Reshaping a minibinder against pantoate--beta-alanine ligase

The target was a gammaproteobacterial sequence annotated as pantoate--beta-alanine ligase, possibly one domain of the protein: MNLMIIDDESAEFADAVKQKIVEFNQLHWQTLKRQNLGLKLQDEDGNLLAGLSGKTFGNWLLIDYLWVDAALRQQNIGSRLLLEAESKAKQRGCQFVLLDTLDFQAKPFYERHGYRVQWVQQAYPETGSKFFMVKVL

The starting binder had 70 residues: SIAEEVRRNIESVEIMIMGQEGEQRRELRRRLSVLRGQAARNEADPEKLAAIQRQLERLFFEILGLLMGQ

Modelled complex:
């Protein structure tokens, strides 16, 4: 077999490689399912005012995004969404929550809710830091 | 100090491993146990502790990749 290394920077190729990894991982996790978790607050017209999105997978809640409209920040909306997500994850059997946040984002907010930094990725993307944080439910 | 950082990172990897189950958790614990032993034997050797730190980072992100579907 003649094997050549070929450059391919297309998104389609990146997706193809990702699918090979997904297939490999599914051989090990056949009984585990990722389940979306989403919470939102809307005004009377249906405009999004705040939201939390993530997934549960085995023992973990993985929080992807938490956003609150600037006009609502003084009303503890972020805290309410976070606590509700933790409660729902606990009802699904989760024992841990994982998230990441950037050095200029909301690290103190998560620390107040019992999240602790587990790893700091330095120079992210060039000069800042990314914090991987975990809470034990 | 580098020794304190290694100890903290061992604890962080331990937490990540506690969230795994079955044979995967057992294998990850075995790998961490080796690193823990190496750290204890080399507590006064900054160069070896730095190498152990890099292995802990690899292990942390390996577990993270499993969680994120990567």
């Amino acid at each position: 077999m003649n094997l050549m290394i070929i450059d391919d920077e297309s998104a389609e190729f990146a997706d193809a490689v990702k699918q090979k990894i997904v297939e490999f991982n599914q051989l090990h996790w056949q009984t585990l399912k990722r389940q979306n978790l989403g919470l939102k607050l809307q005004d009377e017209d249906g405009n999004l005012l705040a939201g939390l999105s993530g997934k549960t997978f085995g023992n973990w809640l993985l929080i992807d995004y938490l956003w609150v409209d600037a006009a609502l920040r003084q009303q503890n909306i972020g805290s309410r969404l976070l606590l509700e997500a933790e409660s729902k994850a606990k009802q699904r059997g989760c024992q841990f929550v994982l998230l990441d946040t950037l050095d200029f984002q909301a690290k103190p907010f998560y620390e107040r809710h019992g999240y602790r930094v587990q790893w700091v990725q330095q120079a992210y993307p060039e000069t800042g830091s990314k914090f991987f944080m975990v809470k034990v439910l | 100090s580098i020794a304190e950082e290694v100890r903290r990172n061992i604890e962080s990897v331990e937490i990540m491993i506690m969230g795994q189950e079955g044979e995967q958790r057992r294998e990850l614990r075995r790998r961490l146990s080796v690193l823990r032993g190496q750290a204890a034997r080399n507590e006064a050797d900054p160069e070896k502790l730095a190498a152990i730190q890099r292995q802990l980072e690899r292990l942390f992100f390996e577990i993270l990749g499993l969680l994120m579907g990567q």

The site lay mostly across the target's beta strands, which presented the hydrophobic side chains of Trp60, Phe96, Leu98, Trp119 and Phe132 alongside polar Gln118. Target loops added Trp29, Arg34 and Asn59. The binder met this surface with helices 1 and 3 and a loop.

Nothing was measured in a lab: the structures were computed, and so was the effect of every replacement. Each step was made from, and compared with, the best design so far, called the reference.

1. N9Q in helix 1 and E57Q in helix 3 together came out ahead in the prediction, and both were kept. Each position lay against target Trp119 before and after. One replacement lengthened an amide side chain and the other removed a negative charge, but their effects could not be separated.

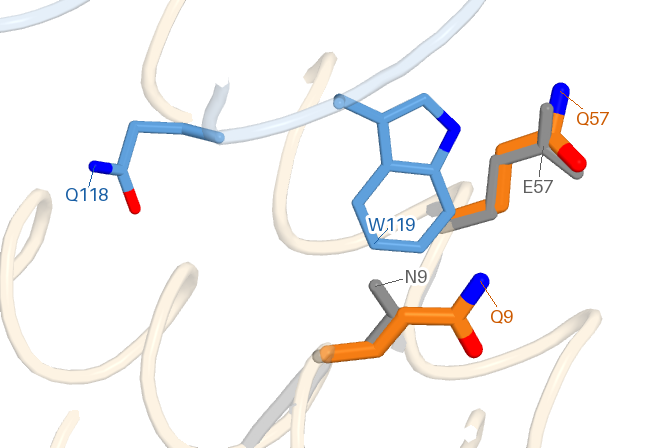
N9Q and E57Q near target Gln118 and Trp119, with old side chains in gray, new ones in orange and target residues in blue. Dashes in these pictures mark polar contacts in a single prediction; the text counts only contacts that most of the models share.

2. I15L, in helix 1, ranked better and joined the reference. Isoleucine had only grazed target Trp60, Phe96, Gln118 and Val134, whereas leucine settled against Gln118 and Val134. Moving the branch farther from the backbone probably let the same hydrophobic bulk fit more closely.

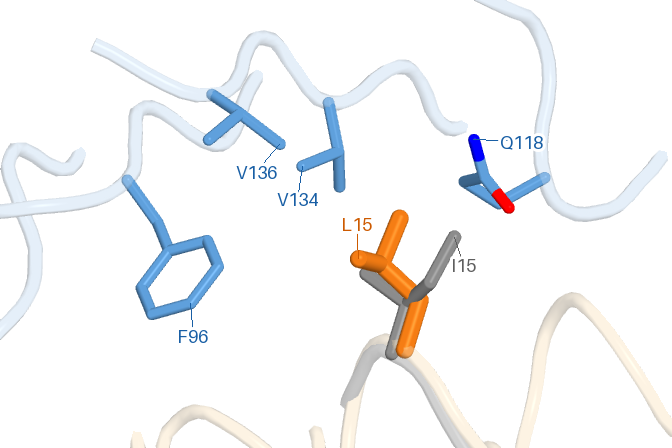
I15L with target Phe96, Gln118, Val134 and Val136.

3. With F60W in helix 3, the design was expected to be a far weaker binder. Tryptophan met the same target residues as phenylalanine, Gln118, Trp119 and Phe132, but binder Leu56 lost its contact with Trp119. The larger ring may have disturbed the neighboring packing, and Phe60 stayed.

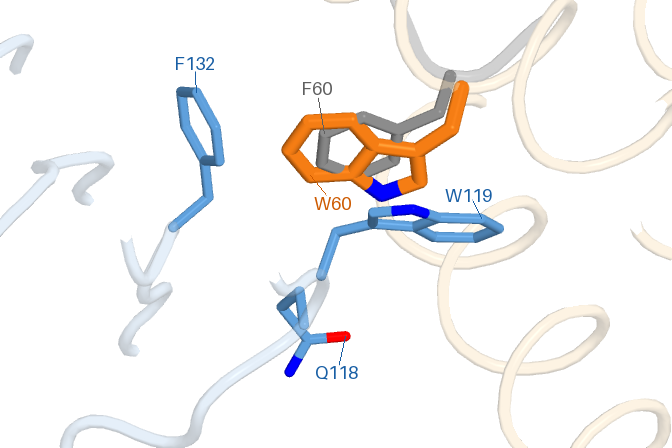
F60W with target Gln118, Trp119 and Phe132.

4. G19A, in helix 1, fell far behind in the prediction and was dropped. The glycine backbone had hydrogen-bonded to target Asn59 and Trp60. Alanine rested against Trp60 but made neither bond, suggesting that even a methyl group prevented the necessary close approach.

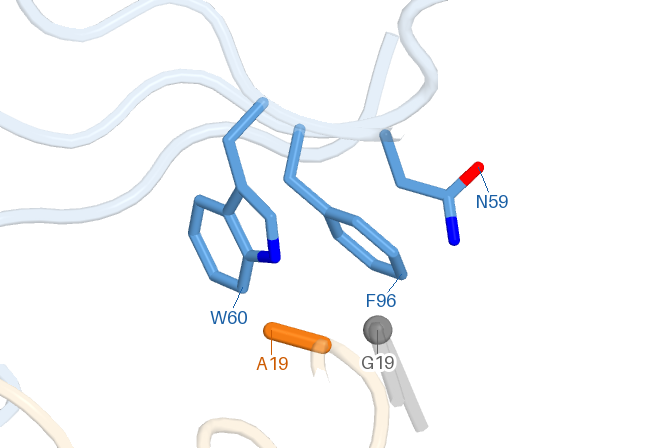
G19A beside target Asn59, Trp60 and Phe96.

5. The helix 1 replacement M18Q ranked about the same, so methionine remained. In the reference it only brushed target Phe96, as did the new glutamine. So marginal a contact apparently made polarity unimportant here.

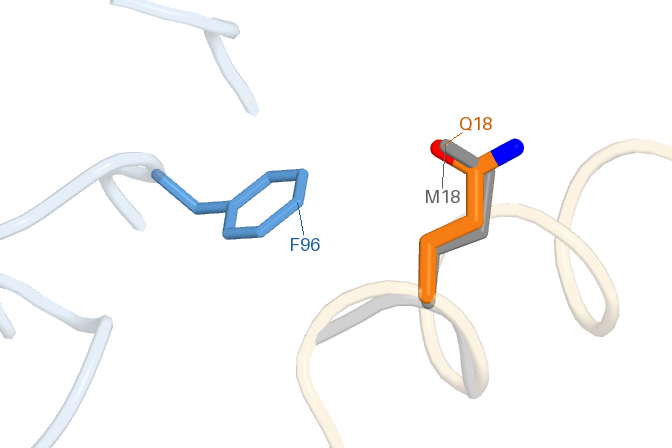
M18Q next to target Phe96.

6. L66I, in helix 3, came out level with the reference and was not adopted. Both isomers leaned on target Trp29 and hydrogen-bonded through the backbone to target Arg34. Unlike binder position 15, this spot seemed indifferent to where the side chain branched.

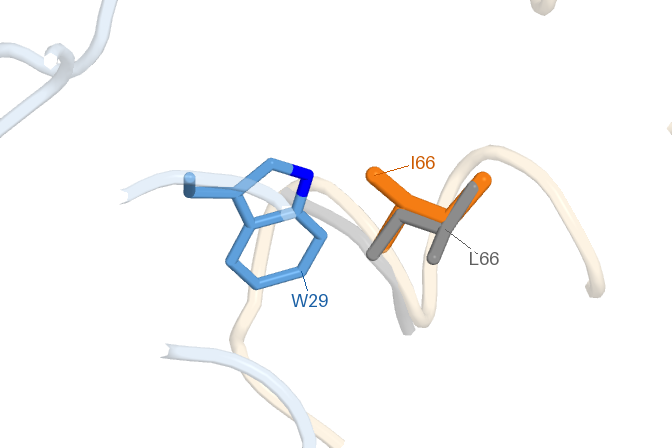
L66I next to target Trp29.

7. L67K, also in helix 3, ranked far worse and was discarded. Leucine had packed against target Trp60 while its backbone bonded to target Arg34. The lysine variant could not be placed confidently on the target, so its contacts were unknown, but the cost of burying a charge among hydrophobic residues was a plausible cause.

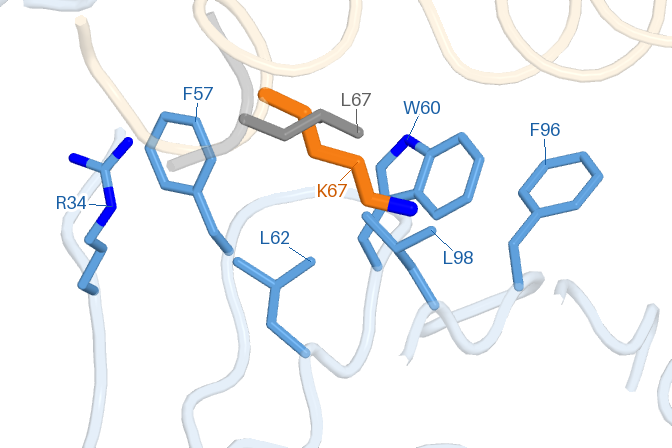
L67K laid onto the earlier design's pose, with target Arg34, Phe57, Trp60, Leu62, Phe96 and Leu98.

8. Q57Y, in helix 3, gave what was expected to be a weaker binder, and Gln57 stayed. Tyrosine lay against target Trp119 just as glutamine had. Pairing aromatic rings is often favorable, and the contacts did not explain the decline.

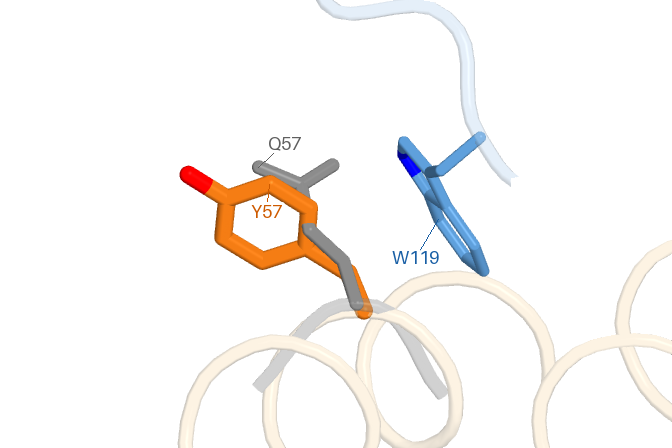
Q57Y beside target Trp119.

9. The helix 1 pair L15K and M16Q came out far behind in the prediction, and neither was kept. Binder Leu15 had contacted target Gln118 and Val134, and binder Met16 had rested on target Trp60. No reliable binding arrangement emerged for the variant. Making this hydrophobic patch polar probably hurt, though either replacement could have been responsible.

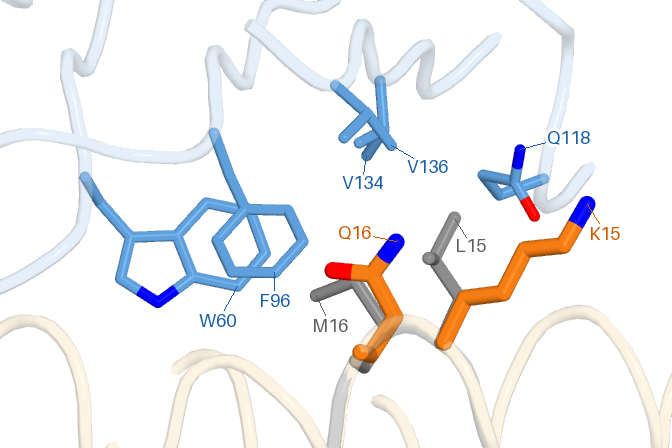
L15K and M16Q laid onto the earlier design's pose, with target Trp60, Phe96, Gln118, Val134 and Val136.

10. M68W, in helix 3, left the ranking essentially unchanged and was not retained. Methionine had skimmed target Arg34 and Leu62, while tryptophan reached across target Leu62, Leu98, Leu99, Asp100 and Phe132. Binder Met16 and Leu67 also gained contacts with target Leu98 and Leu62, respectively. Why the extra packing brought no benefit was unclear.

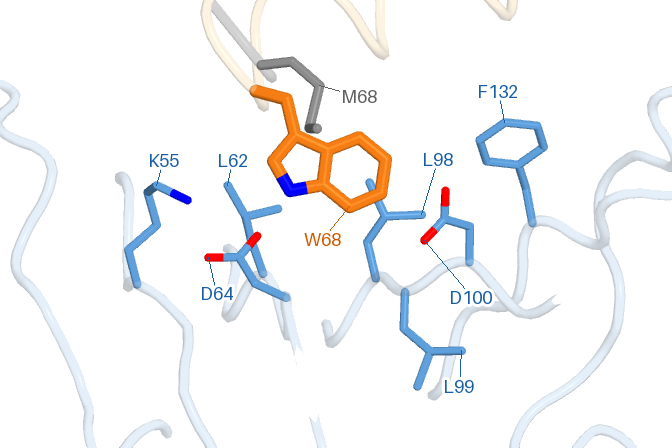
M68W among target residues including Leu62, Leu98, Asp100 and Phe132.

11. L64V, in helix 3, ranked better and was carried forward. Leucine had touched target Leu98 and Phe132, and in this model the shorter valine kept only Leu98. Meanwhile, binder Met16 picked up target Leu98, and binder Leu67 picked up target Leu62. A smaller residue may have let its neighbors settle in, although those same gains had accompanied no improvement in step 10.

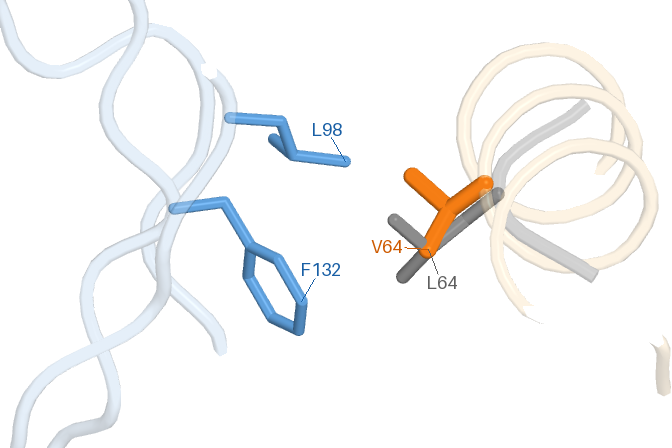
L64V with target Leu98 and Phe132.

12. M68E finished about even with the reference, which kept its methionine. That residue made only glancing contact with target Arg34, Leu62, Leu98 and Asp100. Glutamate put a negative charge close to Asp100 with no evident penalty, perhaps because a side chain near the binder's end could stay partly in water.

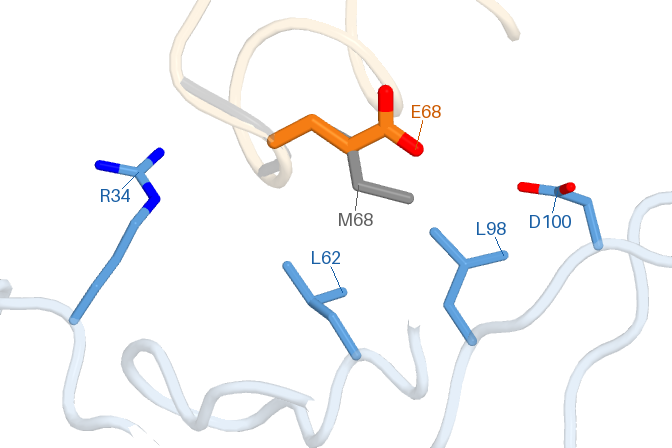
M68E with target Arg34, Leu62, Leu98 and Asp100.

13. M68R was expected to make a stronger binder, and it entered the reference. In place of methionine's faint contacts, arginine formed a salt bridge with target Asp100. Since neither tryptophan's bulk nor glutamate's negative charge had shifted the ranking, the complementary charge was the likeliest source of the gain.

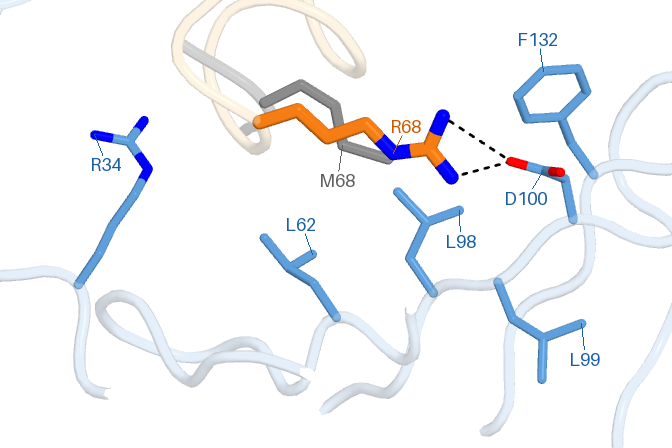
M68R among target residues including Arg34, Leu62, Leu98 and Asp100.

14. E21N, in the loop after helix 1, made no appreciable difference to the prediction, and Glu21 stayed. Both side chains hydrogen-bonded to target Asn59, so the contact appeared to need neither glutamate's charge nor its length.

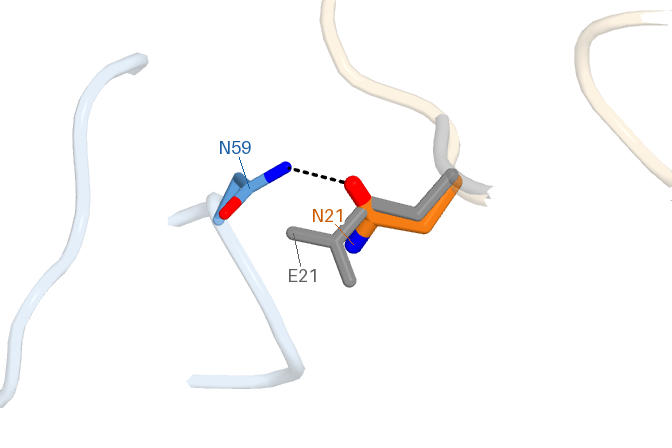
E21N beside target Asn59.

15. Together, F61A and V64A in helix 3 ranked far worse and were set aside. In the reference, binder Phe61 covered target Trp119 and Phe132, and binder Val64 now touched target Phe132 as well as Leu98. With two alanines, the binder's placement became uncertain. Too much hydrophobic surface had probably been removed, though neither replacement was tested alone.

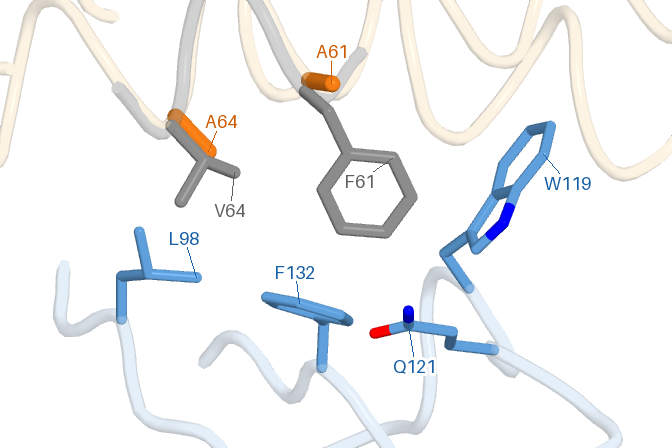
F61A and V64A with target Leu98, Trp119, Gln121 and Phe132.

16. S12M, in helix 1, came out far behind in the prediction, so serine remained. Serine had hydrogen-bonded to both the backbone and the side chain of target Gln118, whereas methionine merely pressed against that residue. Binder Leu15 also lost target Gln118 and Val134, and binder Met16 lost target Leu98, as though the longer side chain had pushed the helix away.

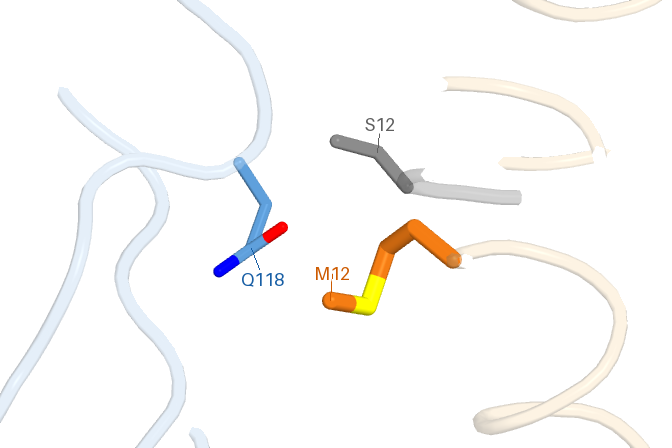
S12M beside target Gln118.

The best design overall came from step 13. It carried N9Q, I15L, E57Q, L64V and M68R, had a confidently predicted interface, and ranked far better than the start.

Its sequence was: SIAEEVRRQIESVELMIMGQEGEQRRELRRRLSVLRGQAARNEADPEKLAAIQRQLQRLFFEIVGLLRGQ

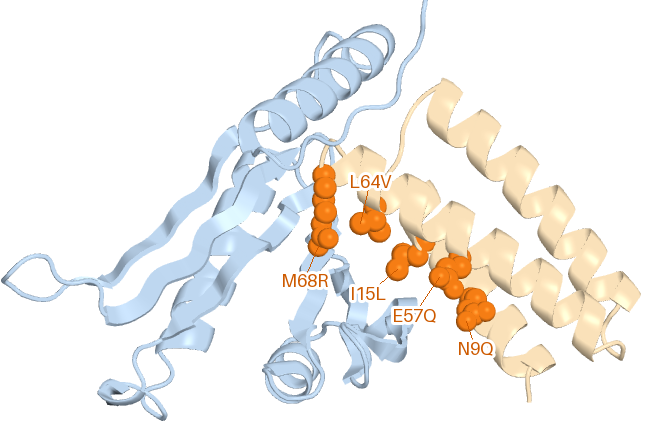
The whole final complex, with the target in pale blue, the binder in pale orange and side chains that differ from the start as orange spheres.

On binder helix 1, the predictions favored small residues where hydrogen bonds formed: Ser12 against target Gln118, and Gly19 against target Asn59 and Trp60. Between them, they favored hydrophobic Leu15 and Met16. On helix 3, they favored Phe60 and Phe61 over target Trp119 and Phe132, a compact Val64 on target Leu98, hydrophobic Leu67 on target Trp60, and positively charged Arg68 opposite target Asp100. Glutamines at binder positions 9 and 57 were preferred as a pair, while positions 18, 21 and 66 each tolerated the one alternative tried.

The predictions argued against enlarging binder positions 12, 19 or 60, placing tyrosine at 57 or lysine at 67, making 15 and 16 polar together, or cutting both 61 and 64 to alanine. Overall, they favored a closely fitted hydrophobic face with well-placed polar partners over added bulk.